Client: My target is the peptidase ClpP (family S14) from Hyphomicrobiales: MEGWDLEHPARHSMTFHDDSVSHEQDRSAPSRDKLLFQPNISINGLIDDETVSFFLGRLETVRKDGQDMIMELNTSGGDADAARRVALEVRLFRRHSGRNAFCVGKTKVYSAGVTIFAAFPKQNRFLTEDAVLLVHERRMETNIALNGPMQSCIQVVREQLALLETSQRLEMEGFRELVEGSSLSADELYRQATQNCYIHAAEALTLGMIGGVLR

My starting nanobody is: QVQLQESGGGLVQAGGSLRLSCTASGRTISRFVMGWFRQAPGKEREFVATVYGKGGHTDYADSVKGRFTISRDNAKNTVYLQMNSLKPEDTAVYYCAAIDIYDALPGGEYEYWGQGTQVTVSS

Folding the sequences together gives this model.
């Protein structure tokens, strides 16, 4: 618990008001060195089903070791549903493990990667100085074959519309999670995301989206 | 190095208002997270408010939410604390503090501190 020197009278904690933290076990925030150099889960590269399987394997070890989760994340994005699966597991760990979860975005946290990043409490999110968040509107690329009776064609289009509407709703949930308690509203983030929203590390901190910038 | 000088303290009646200023010299405050703290006699220094950057996020202690407003004017190299609906419990020495945004972490310490300005709220 006490890993710092209390001899200096000018030592006063920077306060980050998040009442949800006051209900957990008394655990100090990890040092800059621990966040930078001692992650126990590393996600580097595209997010897909293999990423989910890898993460679940690492998560099992983290649960057994009794440690907080410290994820490092560097990604250009990937499969949105795979990212949501990882995000779910982060939220379950936070809720049920009695431990803290921290995420350090390194270099890039793009697209589906932001979904994972947003699953961590904002005071436990960190970006390296060079890091950039990219939030953009989810893209769909598919062909709809309309072949057969008019009623069947109508049903195919309805099924695709339902998929799009569900995907958009889930995307908005992710945006709300990222900006909760920050200076940026989810509606404003969505508006910017339609033309790609790049948020650099210092700006993310200024907006209240993260707990700190690491260098 | 950054030097911080608070001003605007004084005696005010309960329910009144006061505006504190903190002027920085040495460097511009544009890259700094700026904060206000206060210390009443016999008590530990406590957090009051933080502002992260121009147009940026602000945080407040629960005891002052809705009554105090932190703001900054980077052109004047100054941060302000507007204190409204003052209570005797707000009586304290108010300190301005600053830390480079790249050094600011939760639970971390502010690097630069002013000398403080006395605010006294009479009943």

Where does it sit?

Consultant: With each chain numbered sequentially, CDR2 lies against target residues Leu205 to Gly208, while CDR3 reaches target Arg32, Phe126, Ala202 and Arg215. All structures and binding effects here are computed estimates, untested by experiment.

Client: Say we put K54S, H57V, I101R and L105F into the binder. In CDR2, Lys54 grazes target Thr206, and His57 hydrogen-bonds to target Lys122, Ser183 and Thr206. In CDR3, Ile101 contacts target Ala202 and Leu205, and Leu105 target Arg32 and Phe126. Gain, loss or no change?

Consultant: A large predicted loss, with no reliable pose. Losing His57's bonds or charging a nonpolar contact could be responsible. We keep the starting design.

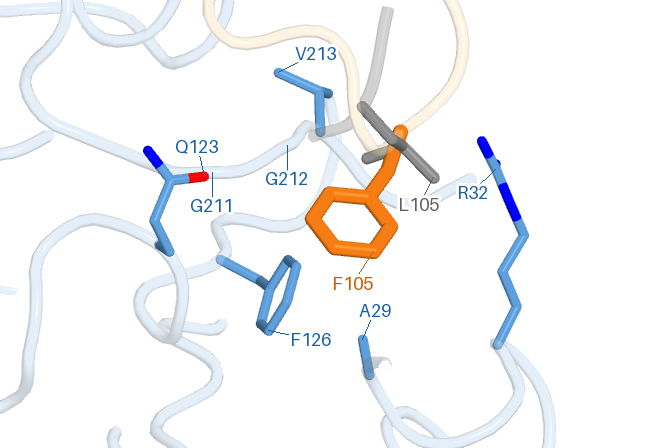
L105F near target Arg32 and Phe126, with the old side chain gray, the new one orange and target residues blue. Dashes in these pictures mark polar contacts in a single prediction; some don't hold up in repeat predictions, and the text doesn't count them.

Client: Do A104Y and L105F disrupt association? In CDR3, Ala104 touches target Met14, and Leu105 target Arg32 and Phe126.

Consultant: No, predicted association improves, and both carry forward. The pose shifts: Tyr104 meets target Leu205, while Phe105 adds target Leu35 and Leu214 to leucine's contacts. The rings probably cover more hydrophobic surface, though neither can be credited alone.

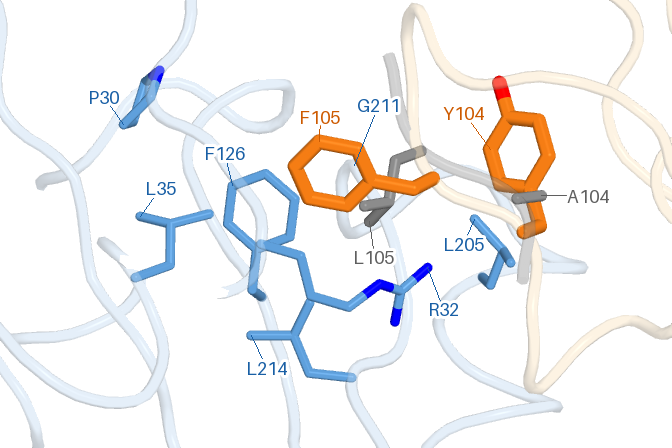
A104Y and L105F among target Leu35, Phe126, Leu205 and Leu214.

Client: Is K54D with Y104A likely to hurt? Lys54 brushes target Thr206, and Tyr104 rests on target Leu205.

Consultant: Yes, the predicted harm is severe, leaving no dependable pose. Removing the ring from target Leu205 may contribute, but the charge reversal confounds that reading.

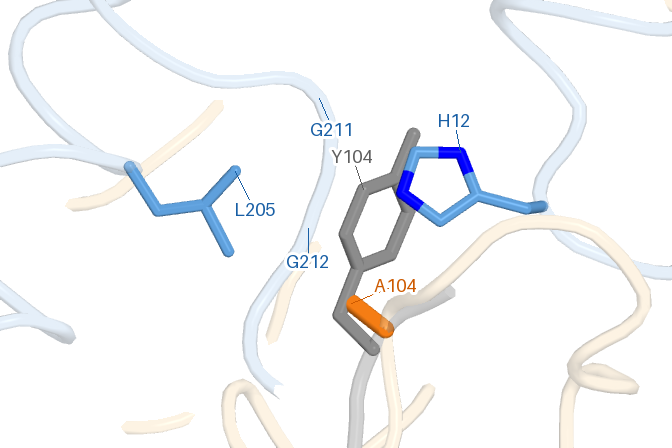
Y104A near target Leu205 and Gly211.

Client: Is the variant with H57F and Y102D predicted to bind more or less tightly than the best design so far? His57 makes its three hydrogen bonds, and CDR3's Tyr102 lies against target Glu129, Ala202, Val213 and Arg215.

Consultant: Much less tightly, by prediction, with no trustworthy placement. Phenylalanine lacks histidine's polar nitrogens, and aspartate may be repelled by target Glu129.

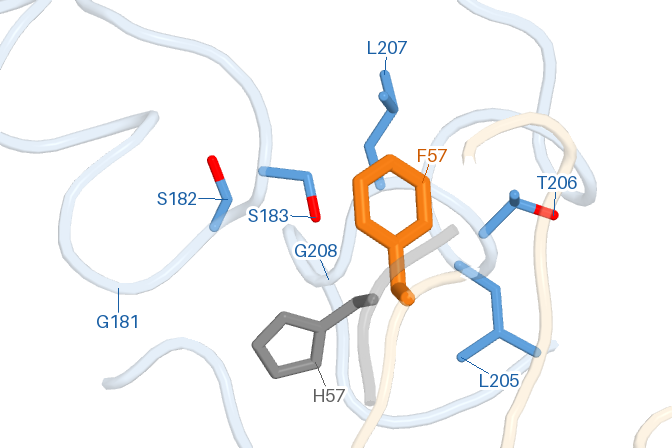
H57F overlaid on the earlier pose, near target Ser183 and Thr206.

Client: What does Y104K alone do to the complex's computed strength? It replaces the ring on target Leu205.

Consultant: It is predicted to weaken it. Lys104 forms a salt bridge with target Glu24, but the pose shifts and His57 loses its bond to target Ser183. The new charge pair apparently cannot repay what is lost.

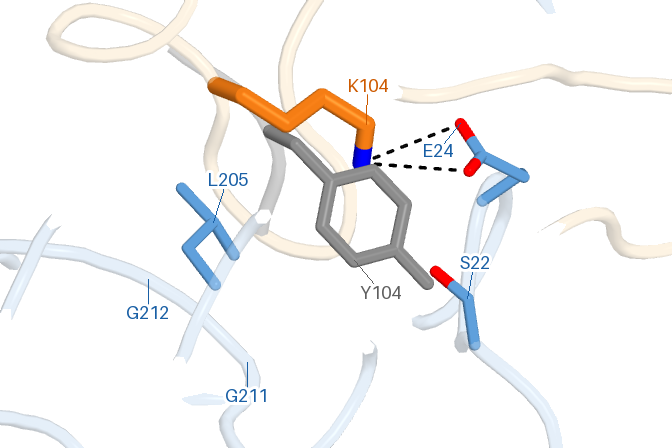
Y104K with target Glu24 and Leu205.

Client: Say we introduce R31E, V33I, Y104A and F105L. In CDR1, Arg31 sits near target Arg215 and Val33 has no stable contact. The two rings cover target Leu205 and the patch around target Phe126. Gain or loss?

Consultant: A predicted loss. Ile33 reaches target Leu205, but Leu105 misses target Leu35 and Leu214, and His57 loses two backbone bonds. Removing both rings probably outweighs any relief of charge repulsion.

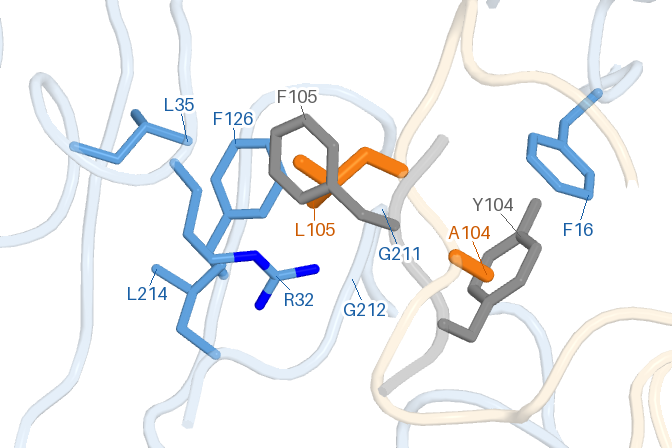
F105L and Y104A near target Leu35, Phe126 and Leu214.

Client: Does H57F alone disrupt association? Besides hydrogen bonding, His57 leans on target Leu207 and Gly208.

Consultant: Yes, modelled association weakens. Phe57 keeps those neighbors and adds target Gly181 and Ser182, but all three hydrogen bonds disappear. Polar bonding seems to matter more here than added packing.

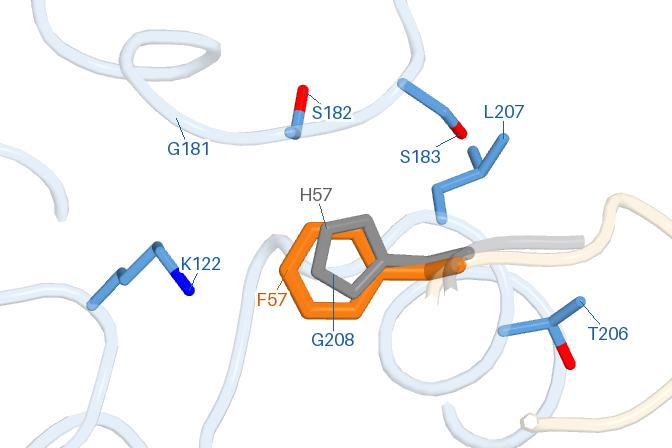
H57F beside target Lys122, Ser183 and Thr206.

Client: Are I101G, Y102W, G108K and Y110G, all in CDR3, likely to hurt? Ile101 and Tyr102 share target Ala202, Gly108 has no regular partner, and Tyr110 touches target Met14.

Consultant: Yes, badly, according to the prediction, and no clear pose emerges. Two new glycines could remove packing and loosen the loop, though the causes cannot be separated.

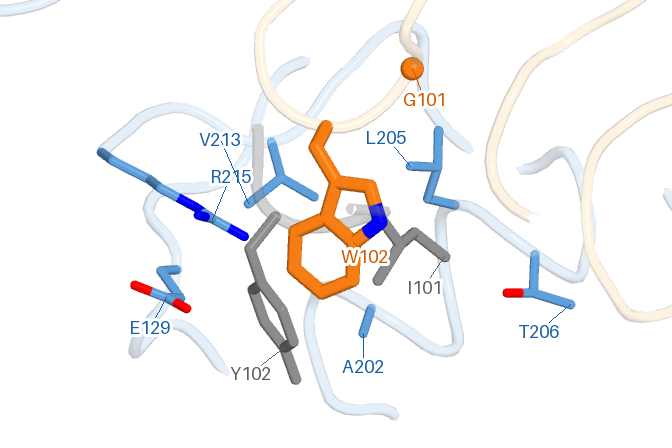
Y102W and I101G near target Glu129, Ala202 and Leu205.

Client: Would the Y52F variant's predicted binding be weaker or stronger? CDR2's Tyr52 rests against target Leu205 and Thr206.

Consultant: Stronger is the prediction, making this the best design so far. Phe52 keeps both contacts, although the pose shifts and His57 loses its bond to target Ser183. The contacts don't explain the gain; perhaps the hydroxyl is costly to bury.

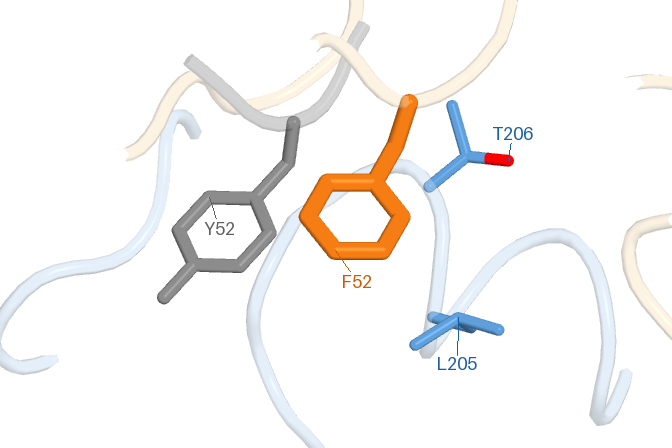
Y52F against target Leu205 and Thr206.

Client: What do G55S, Y102D, F105Y and G107L do to the complex? Gly55 and Gly107 skim target Ser183 and Trp4, respectively. Tyr102's contacts include target Glu129, and Phe105's target Leu35 and Phe126.

Consultant: They are expected to weaken it greatly, and the pose is unresolved. Added charge and polarity at two aromatic packing positions may be responsible.

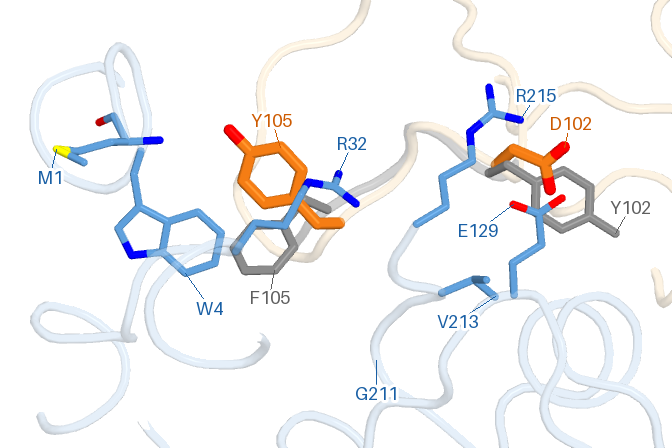
F105Y and Y102D overlaid on the earlier pose, near target Arg32, Glu129 and Arg215.

Client: Say we make H57T, I101Q, Y104I and G107Y. His57 bonds to target Lys122 and Thr206, Ile101 and Tyr104 share target Leu205, and Gly107 grazes target Trp4. Gain or loss?

Consultant: A large computed loss, without a credible pose. Disturbing CDR2's bonds and CDR3's packing together is a plausible cause.

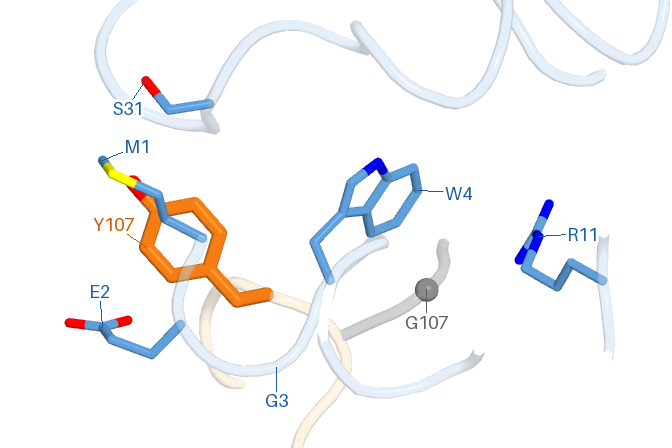
G107Y overlaid on the earlier pose, near target Trp4 and Ser31.

Client: Do F32L and V33I disrupt association? Neither CDR1 residue touches the target consistently.

Consultant: No, predicted association is about the same. The pose shifts and Ile33 only brushes target Leu205, probably too lightly to matter. Neither mutation is kept.

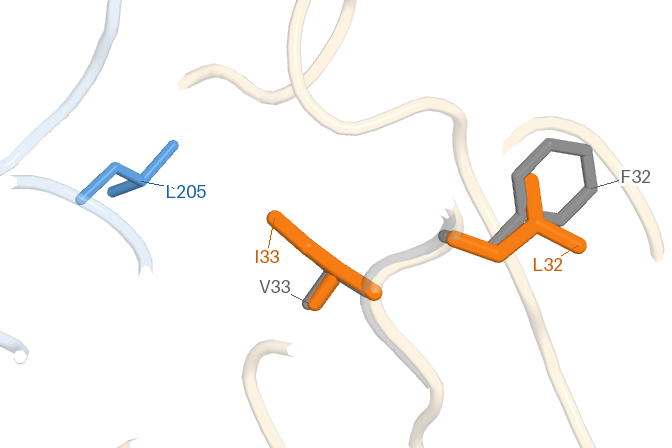
V33I and F32L near target Leu205, with the old binder overlaid on the new pose.

Client: Are I101Y and Y104S likely to hurt? Both current residues contact target Leu205.

Consultant: Yes, predicted binding falls sharply, with no settled pose. Tyrosine may fit poorly at 101, while serine offers little packing surface at 104.

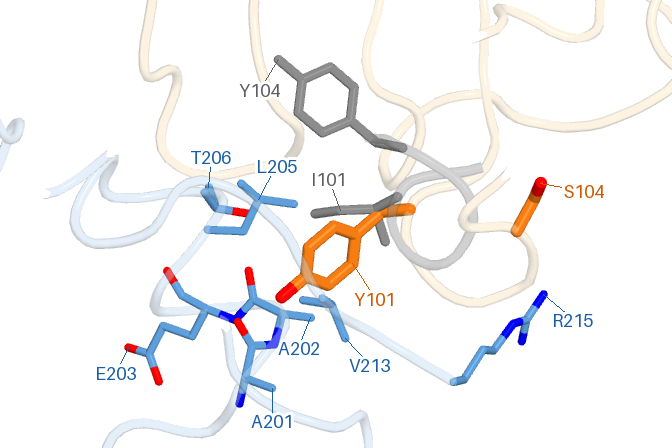
I101Y and Y104S overlaid on the earlier pose, near target Ala202 and Leu205.

Client: Would I101Y with E109T make predicted binding weaker or stronger? Ile101 sits on target Ala202 and Leu205, while CDR3's Glu109 skims target Gly3 and Glu7.

Consultant: Far weaker, as modelled. Tyr101 hardly reaches target Leu205 and Thr206, and Thr109 has no lasting contact. Isoleucine probably fits better, although its mutation isn't isolated.

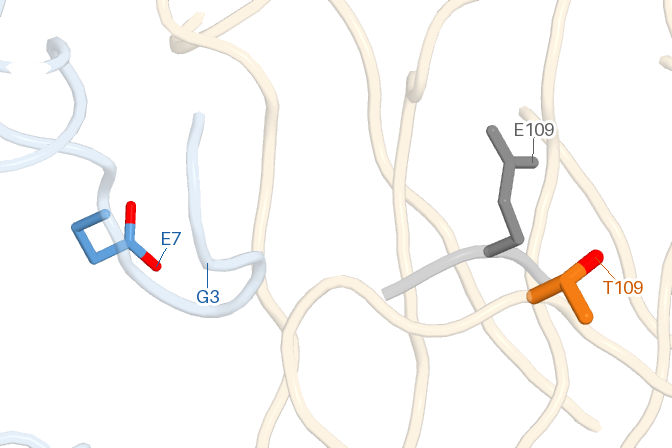
E109T near target Gly3 and Glu7.

Client: What do G56L, I101L, D103Y and Y104V do to the complex? Gly56 brushes target Thr206, and Ile101 and Tyr104 meet target Leu205. Asp103 has a salt bridge to target Arg215 and a backbone hydrogen bond with target Arg32.

Consultant: They weaken it greatly in the prediction, leaving no convincing pose. Removing the bridge's negative charge while reshaping its neighbors may explain that.

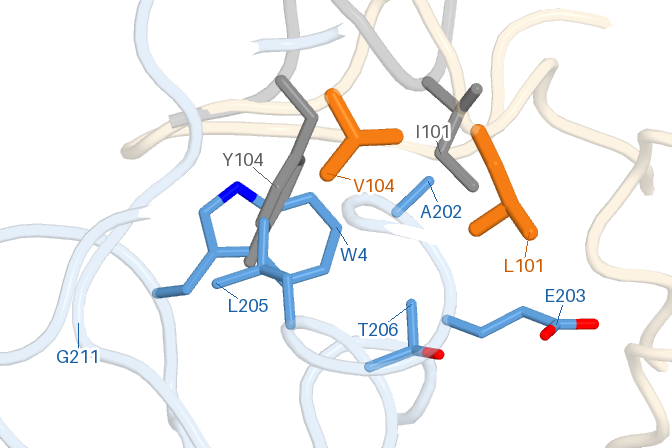
Y104V and I101L near target Ala202 and Leu205.

Client: Say we introduce G55N, D100Q, F105Q and P106Q. Gly55 and Asp100 lightly touch target Ser183 and Arg215, respectively, while Phe105 and Pro106 share target Phe126. Gain or loss?

Consultant: A large predicted loss, in a different pose. Gln106 gains a backbone bond with target Gly211, but Gln105 retains only target Leu214, and neither covers target Phe126. Polar amides probably suit this patch poorly.

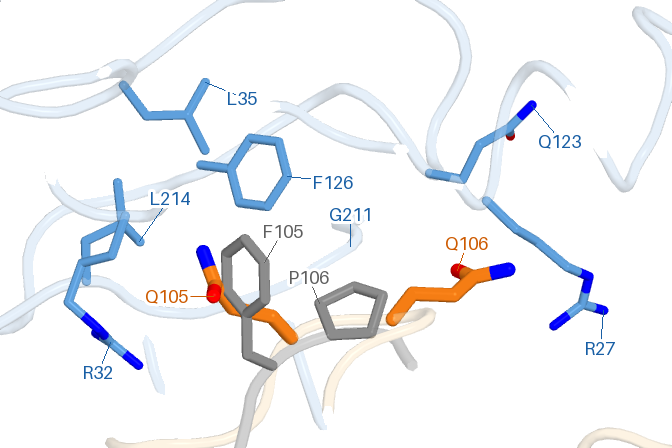
F105Q and P106Q among target Phe126, Gly211 and Leu214.

Client: Do H57F and Y104A together disrupt association? His57 bonds to target Lys122 and Thr206, and Tyr104 covers target Leu205.

Consultant: Yes, the modelled disruption is severe. Phe57 keeps the backbone bond to target Thr206 but loses target Lys122, Ala104 moves to target Phe16, and Asp103's salt bridge breaks. Losses in the two loops may compound.

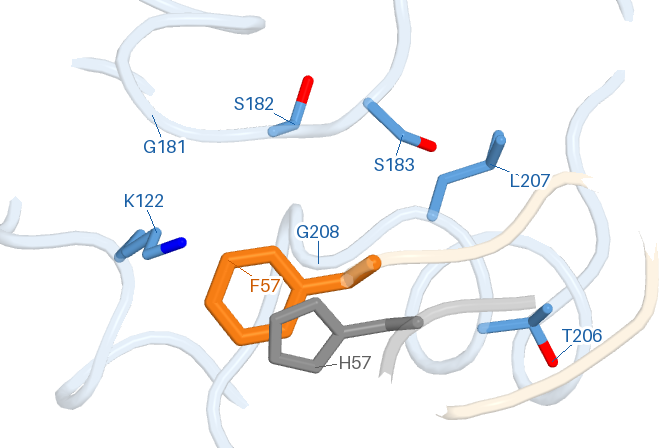
H57F near target Lys122, Thr206 and Gly208.

Client: Are R31E, F32L, K54D and E111D likely to hurt? Arg31 lies near target Arg215, Lys54 grazes target Thr206, and Phe32 and CDR3's Glu111 lack stable contacts.

Consultant: No, they are predicted to help, and all four stay. Asp54 still grazes target Thr206, and the others make no consistent contact. As the pose shifts, Gly55 gains a backbone hydrogen bond to target Ser183, and Ile101 trades target Leu205 for Thr206. Less repulsion from target Arg215 is plausible, but no mutation earns individual credit.

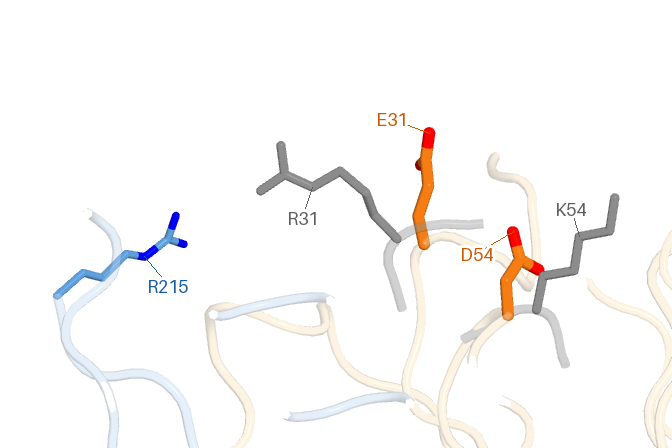
R31E and K54D shown with target Arg215.

Client: Which design is best overall?

Consultant: That variant, predicted to bind far better than the start. It carries R31E, F32L, Y52F, K54D, A104Y, L105F and E111D: QVQLQESGGGLVQAGGSLRLSCTASGRTISELVMGWFRQAPGKEREFVATVFGDGGHTDYADSVKGRFTISRDNAKNTVYLQMNSLKPEDTAVYYCAAIDIYDYFPGGEYDYWGQGTQVTVSS

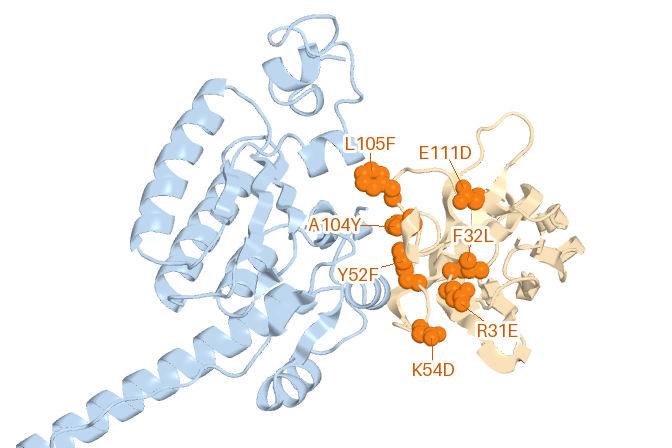
The whole final complex, with the target pale blue, the binder pale orange and side chains differing from the start as orange spheres.

Client: What does this target want from a binder?

Consultant: The predictions favor hydrophobic packing secured by a few polar bonds. Aromatic Phe52 and Tyr104 cover target Leu205, while Phe105 meets target Leu35, Phe126 and Leu214, with Pro106 alongside. Branched Ile101 and aromatic Tyr102 sit against target Ala202. His57 supplies hydrogen bonds to target Lys122 and Thr206, Gly55 bonds to target Ser183, and acidic Asp103 pairs with target Arg215.

They disfavor phenylalanine at binder position 57 and lysine at 104, even though each makes new contacts. They also argue against shrinking 104, putting a polar residue at 105, or replacing 101 to 103, though that evidence comes only from combined mutations.